# Mutating a minibinder against an archaeal DinB family protein

The starting design is a helical minibinder of 80 residues, and modelling finds no reliable placement for it on its target, a DinB family protein from a Thorarchaeota archaeon. All structures and outcomes here come from computation, not from experiment.

Target sequence: MVTIASVLLDGFTHEAKQVRVVIEATQGVDPKFQAKQGMRTLVQLSNHLAQSPQMDLAVLLGEIAKPEQAQAMEKKLNRDSLPDILKVFDQGVDSVSKYVKKLTDKEILDPKVKPFYEQGPPKRWVDYLQELTTHMAMHKMQLWMYLKLAGKQVDMMTYYGVKH

Starting binder: SNQEAQDLKDIKLAAYNVLAMDAMVLPEEKLEKMREIRKIIENGDYSTKEGIKKIRREVLKIARKYLPDDITFEFELMFV

In silico complex, binder last:
Amino acid sequence: MVTIASVLLDGFTHEAKQVRVVIEATQGVDPKFQAKQGMRTLVQLSNHLAQSPQMDLAVLLGEIAKPEQAQAMEKKLNRDSLPDILKVFDQGVDSVSKYVKKLTDKEILDPKVKPFYEQGPPKRWVDYLQELTTHMAMHKMQLWMYLKLAGKQVDMMTYYGVKH
Amino acid sequence: SNQEAQDLKDIKLAAYNVLAMDAMVLPEEKLEKMREIRKIIENGDYSTKEGIKKIRREVLKIARKYLPDDITFEFELMFV
């Protein structure tokens, strides 16, 4: 049976596979590269992207309820090497998938979700799950552009998750 | 029209929501600046070109002064 959760997870997982390829493509690139002074370095952007599924989930669940807690988790999840960054990403994608799989249509439509940065009334899980996928896609584009600017041989096949 | 203005406002608020997810790790004083930006986007006049230019100007003034460059860049794209 097709559920709302299953449809949203298909989109999330599809994006996550593409994101993973772009993170992998950072191998051998200067970790201190910045597109412009004052922006994240390549390694900071890679970590931020890799952490985002886990961090977004924790905030939506209320496990992170204020900026200081988000900052502490970010610091705990920062990694220095590509294999470890990918491990953080994989763990986060798995955590999102496991939680979302259990949501019934009634639960996913129930307006009970209010992350601490939300200024409006509580929203539904369906409203935030699409935003998680969009958040990854935004940083995937940034990271892919960083790779191009840094001189890495990447193309639109890389962007869409096709390895050569 | 009134519907076009409301549609444009709804689009800008949706784009803001994604940036708010990205900003959640910022210190509280910067999150307050994000909230100021939200109010400008929510309360602005989308019915005239002058109103839209004013919203853009006020948002970018705050973003450029207080927010990280990568977040500021995303606000710049929002109002092209």
């Amino acid at each position: 049976m097709v559920t709302i959760a299953s449809v949203l997870l298909d989109g999330f997982t599809h994006e996550a596979k593409q994101v993973r390829v772009v993170i992998e493509a950072t191998q051998g690139v200067d970790p201190k590269f910045q597109a412009k002074q004052g922006m994240r370095t390549l390694v900071q952007l890679s970590n931020h992207l890799a952490q985002s599924p886990q961090m977004d989930l924790a905030v939506l669940l209320g496990e992170i309820a204020k900026p200081e807690q988000a900052q502490a988790m970010e610091k705990k999840l920062n990694r220095d090497s590509l294999p470890d960054i990918l491990k953080v990403f994989d763990q986060g994608v798995d955590s999102v998938s496991k939680y979302v799989k259990k949501l019934t249509d009634k639960e996913i439509l129930d307006p009970k979700v209010k992350p601490f940065y939300e200024q409006g009334p509580p929203k539904r899980w369906v409203d935030y799950l699409q935003e998680l996928t969009t958040h990854m896609a935004m940083h995937k584009m940034q990271l892919w552009m960083y790779l191009k600017l840094a001189g890495k041989q990447v193309d639109m096949m890389t962007y869409y998750g096709v390895k050569h | 029209s009134n519907q076009e203005a409301q549609d444009l406002k709804d689009i800008k608020l949706a784009a803001y929501n994604v940036l708010a997810m990205d900003a959640m790790v910022l210190p509280e004083e910067k999150l307050e600046k994000m909230r100021e930006i939200r109010k400008i986007i929510e309360n602005g006049d989308y019915s005239t070109k002058e109103g839209i230019k004013k919203i853009r100007r006020e948002v970018l003034k705050i973003a450029r002064k207080y927010l990280p460059d990568d977040i500021t860049f995303e606000f710049e794209l929002m109002f092209v």

Each trial makes one mutation in the baseline, the best design so far. Mutated positions always belong to the binder.

## Trial 1: R38N

R38 lies in helix 2 and, without a settled pose, has no assignable contacts. True or false: R38N would boost affinity for the target.

Prediction: False; computed affinity stays about level. The pose remains uncertain, so contacts offer no explanation. The baseline is unchanged.

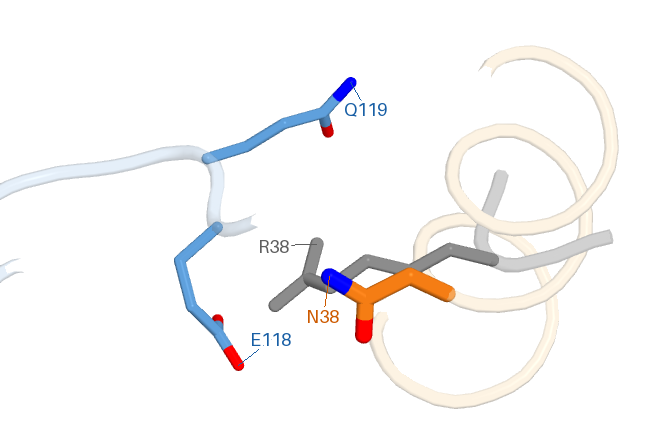
R38N near target E118 and Q119, with the old side chain in gray, the new one in orange and target residues in blue. In every panel, a dashed line is a polar contact in that particular model; the text counts only contacts that most of the models share.

## Trial 2: D22L

D22, in helix 1, likewise has no assignable partners. What is the expected binding outcome of D22L?

Prediction: Likely impaired relative to the baseline. Leucine replaces a charge with a hydrophobic group, but neither design docks reliably enough to show why that matters. The aspartate stays.

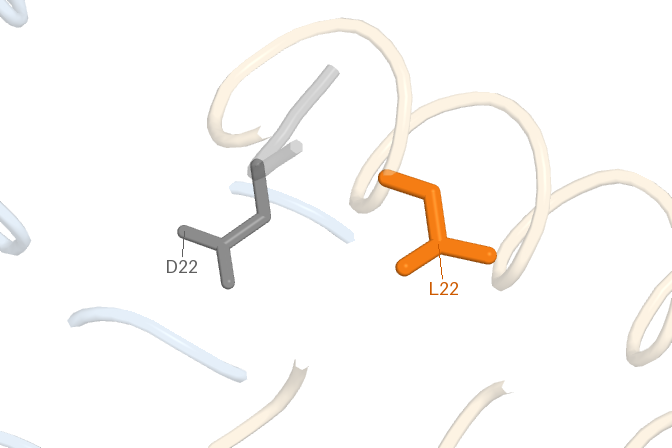
D22L, with the old binder laid onto the new pose and no target residue close enough to draw.

## Trial 3: D10N

D10 sits earlier in helix 1, also without known contacts. Would ordering D10N give me a better binder than I have now?

Prediction: Yes, a better binder in the model. The design now has a credible pose, although N10 makes no consistent target contact. Removing the negative charge may help indirectly. D10N enters the baseline.

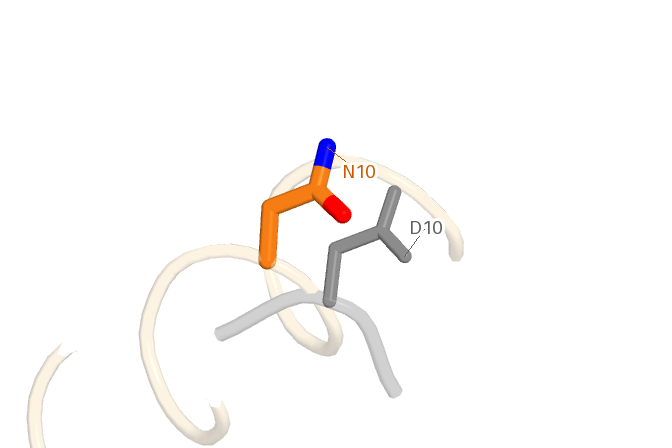
D10N, with no target residue close enough to draw.

## Trial 4: D22S

In the new baseline, D22 forms a salt bridge with target R40, hydrogen bonds to H48 and H139, and rests against M138. Does D22S help or hurt?

Prediction: It hurts modelled binding badly. The variant has no reliable pose. Serine is shorter and uncharged, and probably cannot hold this arginine and histidine cluster together. It is not kept.

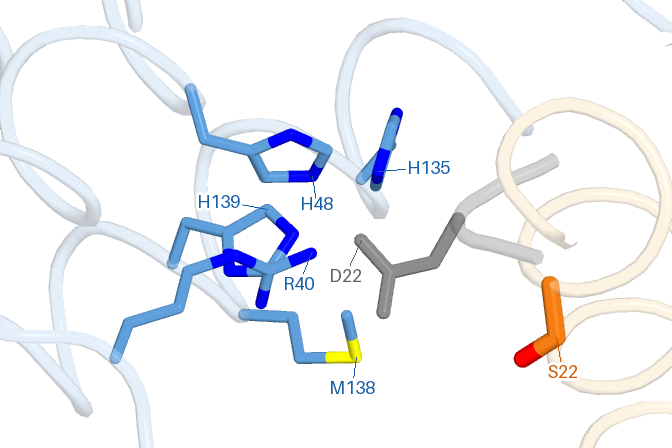
D22S laid onto the earlier design's pose, beside target R40, H48, H135, M138 and H139.

## Trial 5: N17S

N17, in helix 1, lies against target E131 and hydrogen bonds to it. Does N17S impair binding?

Prediction: No, it greatly improves predicted binding. S17 hydrogen bonds to both K123 and E131 of the target. Binder M21 trades its contact with target E131 for L60, while binder D22 and M24 gain packing against target H135 and A70, respectively. The smaller side chain may let the helix settle more snugly. N17S joins the baseline.

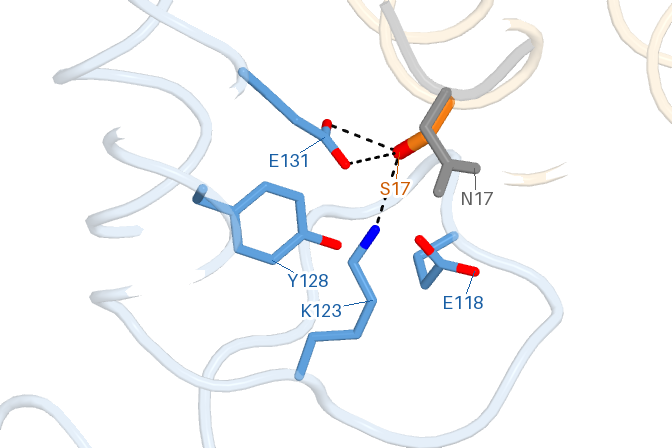
N17S among target E118, K123, Y128 and E131.

## Trial 6: V18K

V18, in helix 1, nestles against target E131, T134 and H135. True or false: V18K would boost affinity.

Prediction: False; computed affinity drops sharply. No dependable pose remains. Although a glutamate is nearby, a long, charged lysine probably fits poorly in a space suited to valine. V18 stays.

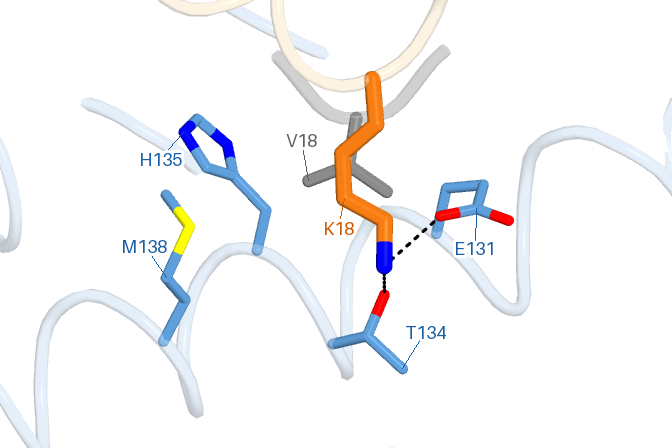
V18K beside target E131, T134, H135 and M138.

## Trial 7: M21I

M21, in helix 1, reaches target D56, L60, Y117 and L132. How is M21I expected to bind relative to the baseline?

Prediction: Likely much more weakly. I21 keeps D56 and Y117 and touches H135, but loses both leucines, and binder D22 no longer packs against H135. Isoleucine is hydrophobic too, yet its short, branched shape seems unable to match methionine's flexible reach. M21 stays.

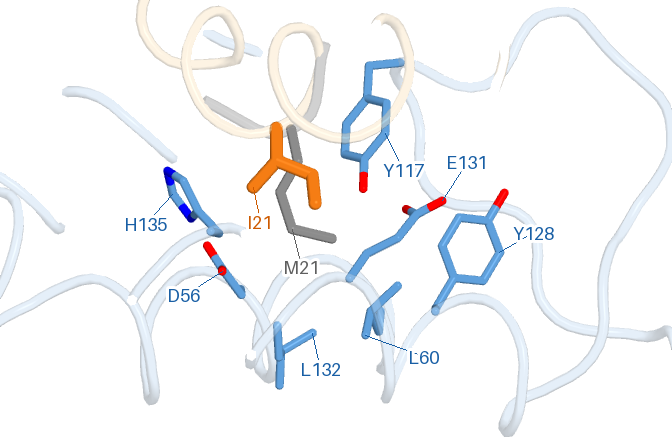
M21I among target D56, L60, Y117, Y128, E131, L132 and H135.

## Trial 8: D22N

D22 now pairs with target R40, hydrogen bonds to H48, H135 and H139, and packs against H135 and M138. Would ordering D22N give me a better binder?

Prediction: No, a far worse one in the model. The pose becomes uncertain. Asparagine is nearly the same size as aspartate, which suggests that the carboxylate's charge and its ability to accept hydrogen bonds are what count. The baseline stands.

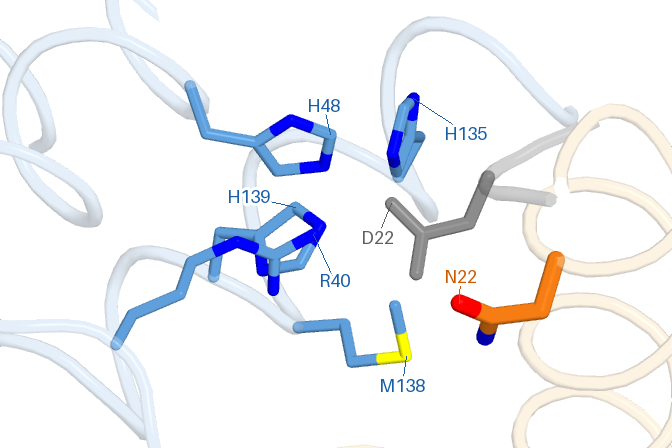
D22N beside target R40, H48, H135, M138 and H139.

## Trial 9: R35E

R35, in helix 2, leans on target Q119. Does R35E help or hurt?

Prediction: It hurts computed binding severely. E35 still touches Q119. Elsewhere, binder D22 and M24 lose their packing with target H135 and A70, while binder M21 and F73 pick up target E131 and M39. The charge reversal may shift the binder, perhaps because target E118 adjoins Q119, but the local contact does not explain the loss. R35 stays.

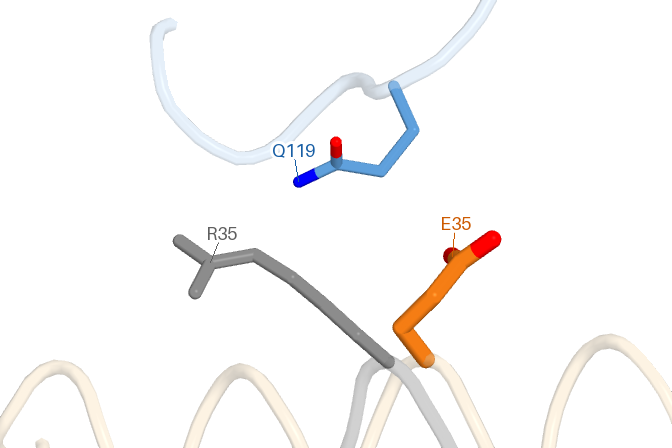
R35E beside target Q119.

## Trial 10: S17H

S17 hydrogen bonds to target K123 and E131. Does S17H impair binding?

Prediction: Yes, predicted binding is heavily impaired. H17 rests against E131 with neither hydrogen bond. Binder M21 slips from target L60 to E131, and binder D22 loses its hold on target H135. New contacts from binder V18 to target M138 and binder D69 to target G38 do not compensate. The bulky ring probably displaces the helix, and the mutation is dropped.

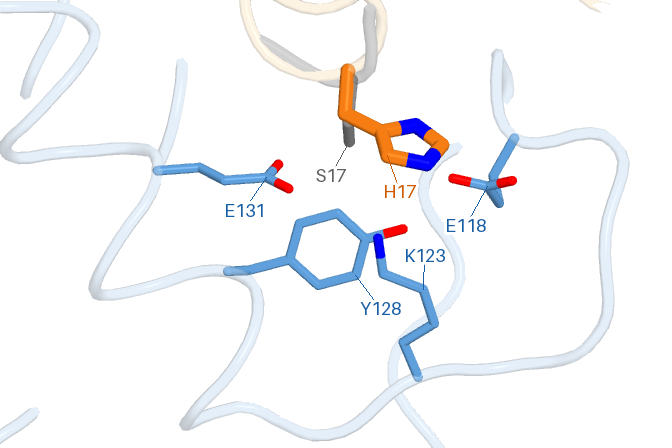
S17H among target E118, K123, Y128 and E131.

## Trial 11: E74M

Binder E74, in helix 4, packs against target M138 and hydrogen bonds to Q142. True or false: E74M would boost affinity.

Prediction: False; modelled affinity goes down. M74 retains the M138 contact and binder D70 gains one with target R40, but the bond to Q142 disappears. The position appears to benefit from a polar tip, so the glutamate stays.

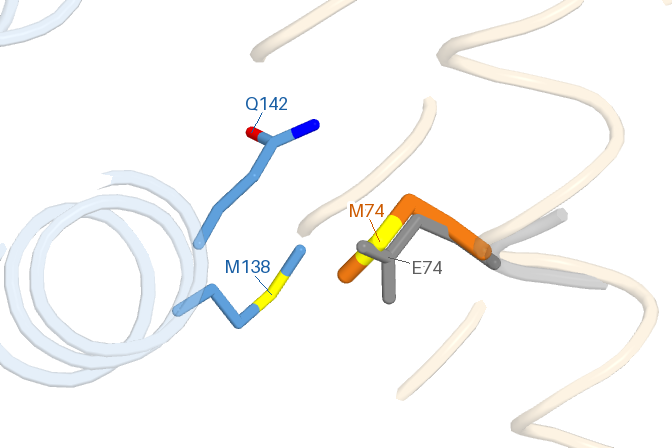
E74M beside target M138 and Q142.

## Trial 12: S17D

S17 links target K123 and E131 through its neutral hydroxyl. What binding outcome is expected for S17D?

Prediction: Likely impaired relative to the baseline. D17 forms a salt bridge with K123, and binder D70 gains packing and a hydrogen bond to the backbone at target R40. However, the new carboxylate sits close to target E118 and E131, and repulsion plausibly outweighs those gains. S17 stays.

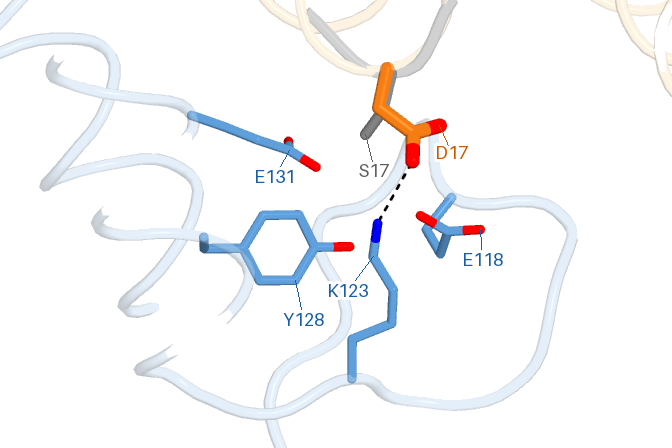
S17D among target E118, K123, Y128 and E131.

## Trial 13: M24R

M24, in helix 1, fills a hydrophobic patch formed by target M55, V59, A70, F116 and Y117. Would ordering M24R give me a better binder?

Prediction: No, it is expected to bind far worse. R24 forms a salt bridge with target D56 but keeps only M55 and F116 from the patch, and binder M21 loses target L60. The ion pair apparently cannot repay the lost packing and the cost of placing a charge among nonpolar groups. M24 stays.

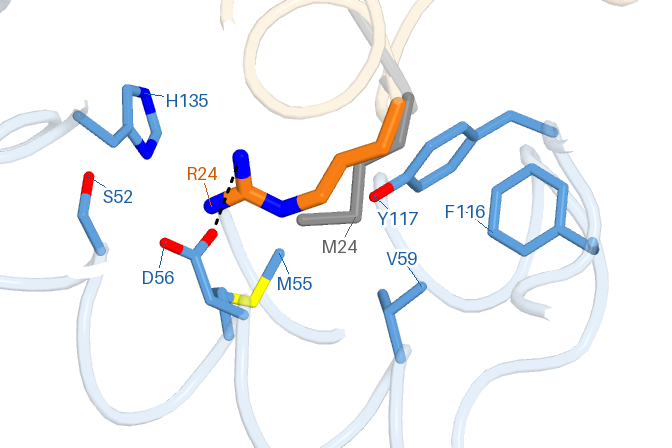
M24R among target S52, M55, D56, V59, F116, Y117 and H135.

## Trial 14: L26P

L26, in the loop after helix 1, only grazes target P67 and Q71. Does L26P help or hurt?

Prediction: It hurts modelled binding greatly. The binder no longer docks reliably. With so little side-chain contact to lose, the likelier cause is proline's rigid backbone distorting the loop. It is not kept.

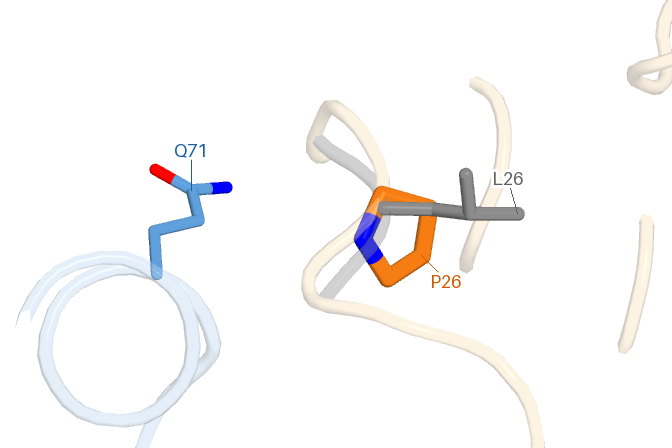
L26P laid onto the earlier design's pose, near target Q71.

## Trial 15: L26Y

L26 still makes only glancing contact with target P67 and Q71. Does L26Y impair binding?

Prediction: No; predicted binding is left about the same. Y26 brushes the same residues just as lightly, consistent with backbone shape mattering more here than side-chain size. The baseline keeps leucine.

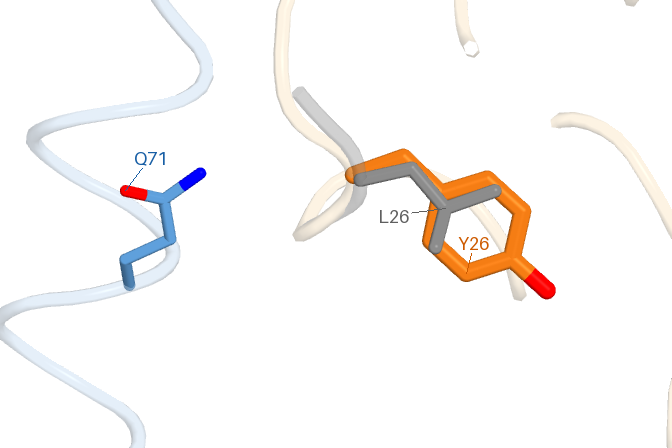
L26Y near target Q71.

## Trial 16: V18T

V18 packs against target E131, T134 and H135. True or false: V18T would boost affinity.

Prediction: False; computed affinity falls. T18 retains only H135. Threonine has valine's shape with a hydroxyl in place of a methyl, so this result, like the lysine one, suggests a preference for a compact nonpolar group. V18 stays.

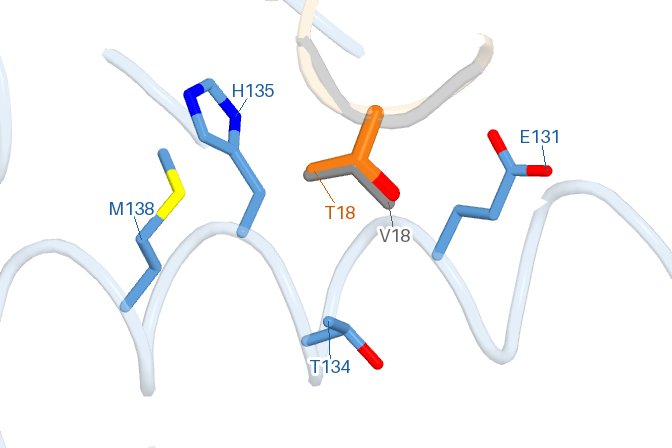
V18T beside target E131, T134, H135 and M138.

## Trial 17: V25S

V25, in the loop after helix 1, touches target A70, and its backbone hydrogen bonds to Q71. How is V25S expected to bind relative to the baseline?

Prediction: Likely better. S25 preserves both interactions, adds packing against Q71 and hydrogen bonds to the target's E74, though binder D70 loses contact with target M39. A small hydroxyl seems to suit this polar edge better than valine does. V25S joins the baseline.

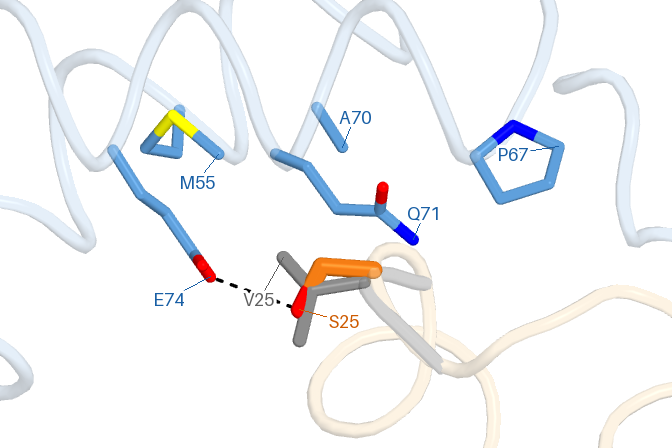
V25S among target M55, P67, A70, Q71 and E74.

## Trial 18: D22G

In this baseline, D22 hydrogen bonds to target H48, H135 and H139 and packs against H135 and M138. Would ordering D22G give me a better binder?

Prediction: No, a worse one in the model. G22 scarcely reaches H48 and H135, and binder M21 loses contact with target Y128. Losing the carboxylate again seems responsible. The contacts do not explain why the drop is milder than with serine or asparagine, which were tried on earlier baselines. D22 stays.

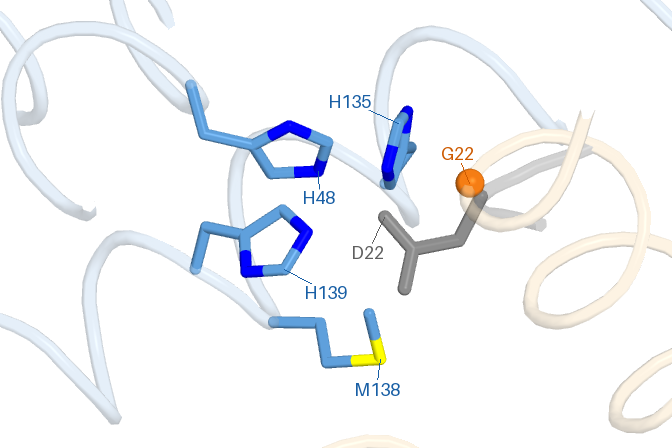
D22G near target H48, H135, M138 and H139.

## The final design

The best design overall carries D10N/N17S/V25S. It has a confidently modelled interface and is predicted to bind far better than the start.

Final binder: SNQEAQDLKNIKLAAYSVLAMDAMSLPEEKLEKMREIRKIIENGDYSTKEGIKKIRREVLKIARKYLPDDITFEFELMFV

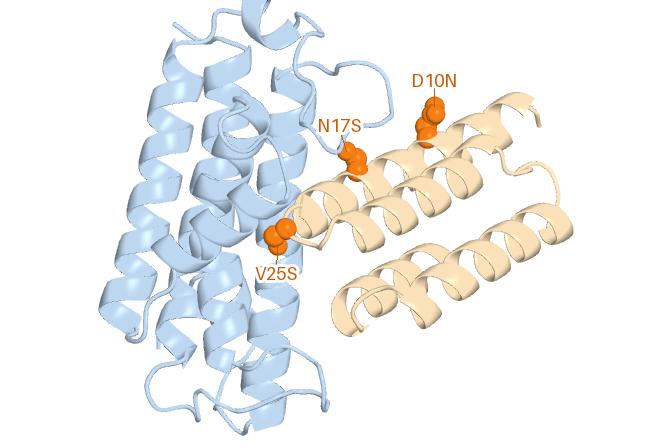
The whole final complex, with the target in pale blue, the binder in pale orange and side chains that differ from the start as orange spheres.

## What this target wants from a binder

The predictions favor an interface carried by helix 1. At binder position 22, they favor aspartate facing target H48, H135 and H139; every replacement tried fares worse. Methionines at 21 and 24 supply flexible hydrophobic packing, the first against target L60 and L132, the second against M55, V59, A70, F116 and Y117. Position 18 is best served by compact, nonpolar valine.

At the polar edges, the predictions favor small, neutral hydrogen bonders: S17 for target K123 and E131, and S25 for target Q71 and E74. Binder R35 and R38 rest on target Q119, binder E74 bonds to target Q142, and binder D70 pairs with target R40. Asparagine is preferred to aspartate at 10, despite making no steady contact.

The predictions argue against bulk or negative charge at 17, polar groups at 18, isoleucine at 21, arginine at 24, proline at 26, charge reversal at 35 and loss of the polar tip at 74. In these models, a new salt bridge does not pay when it sacrifices hydrophobic packing or brings like charges together.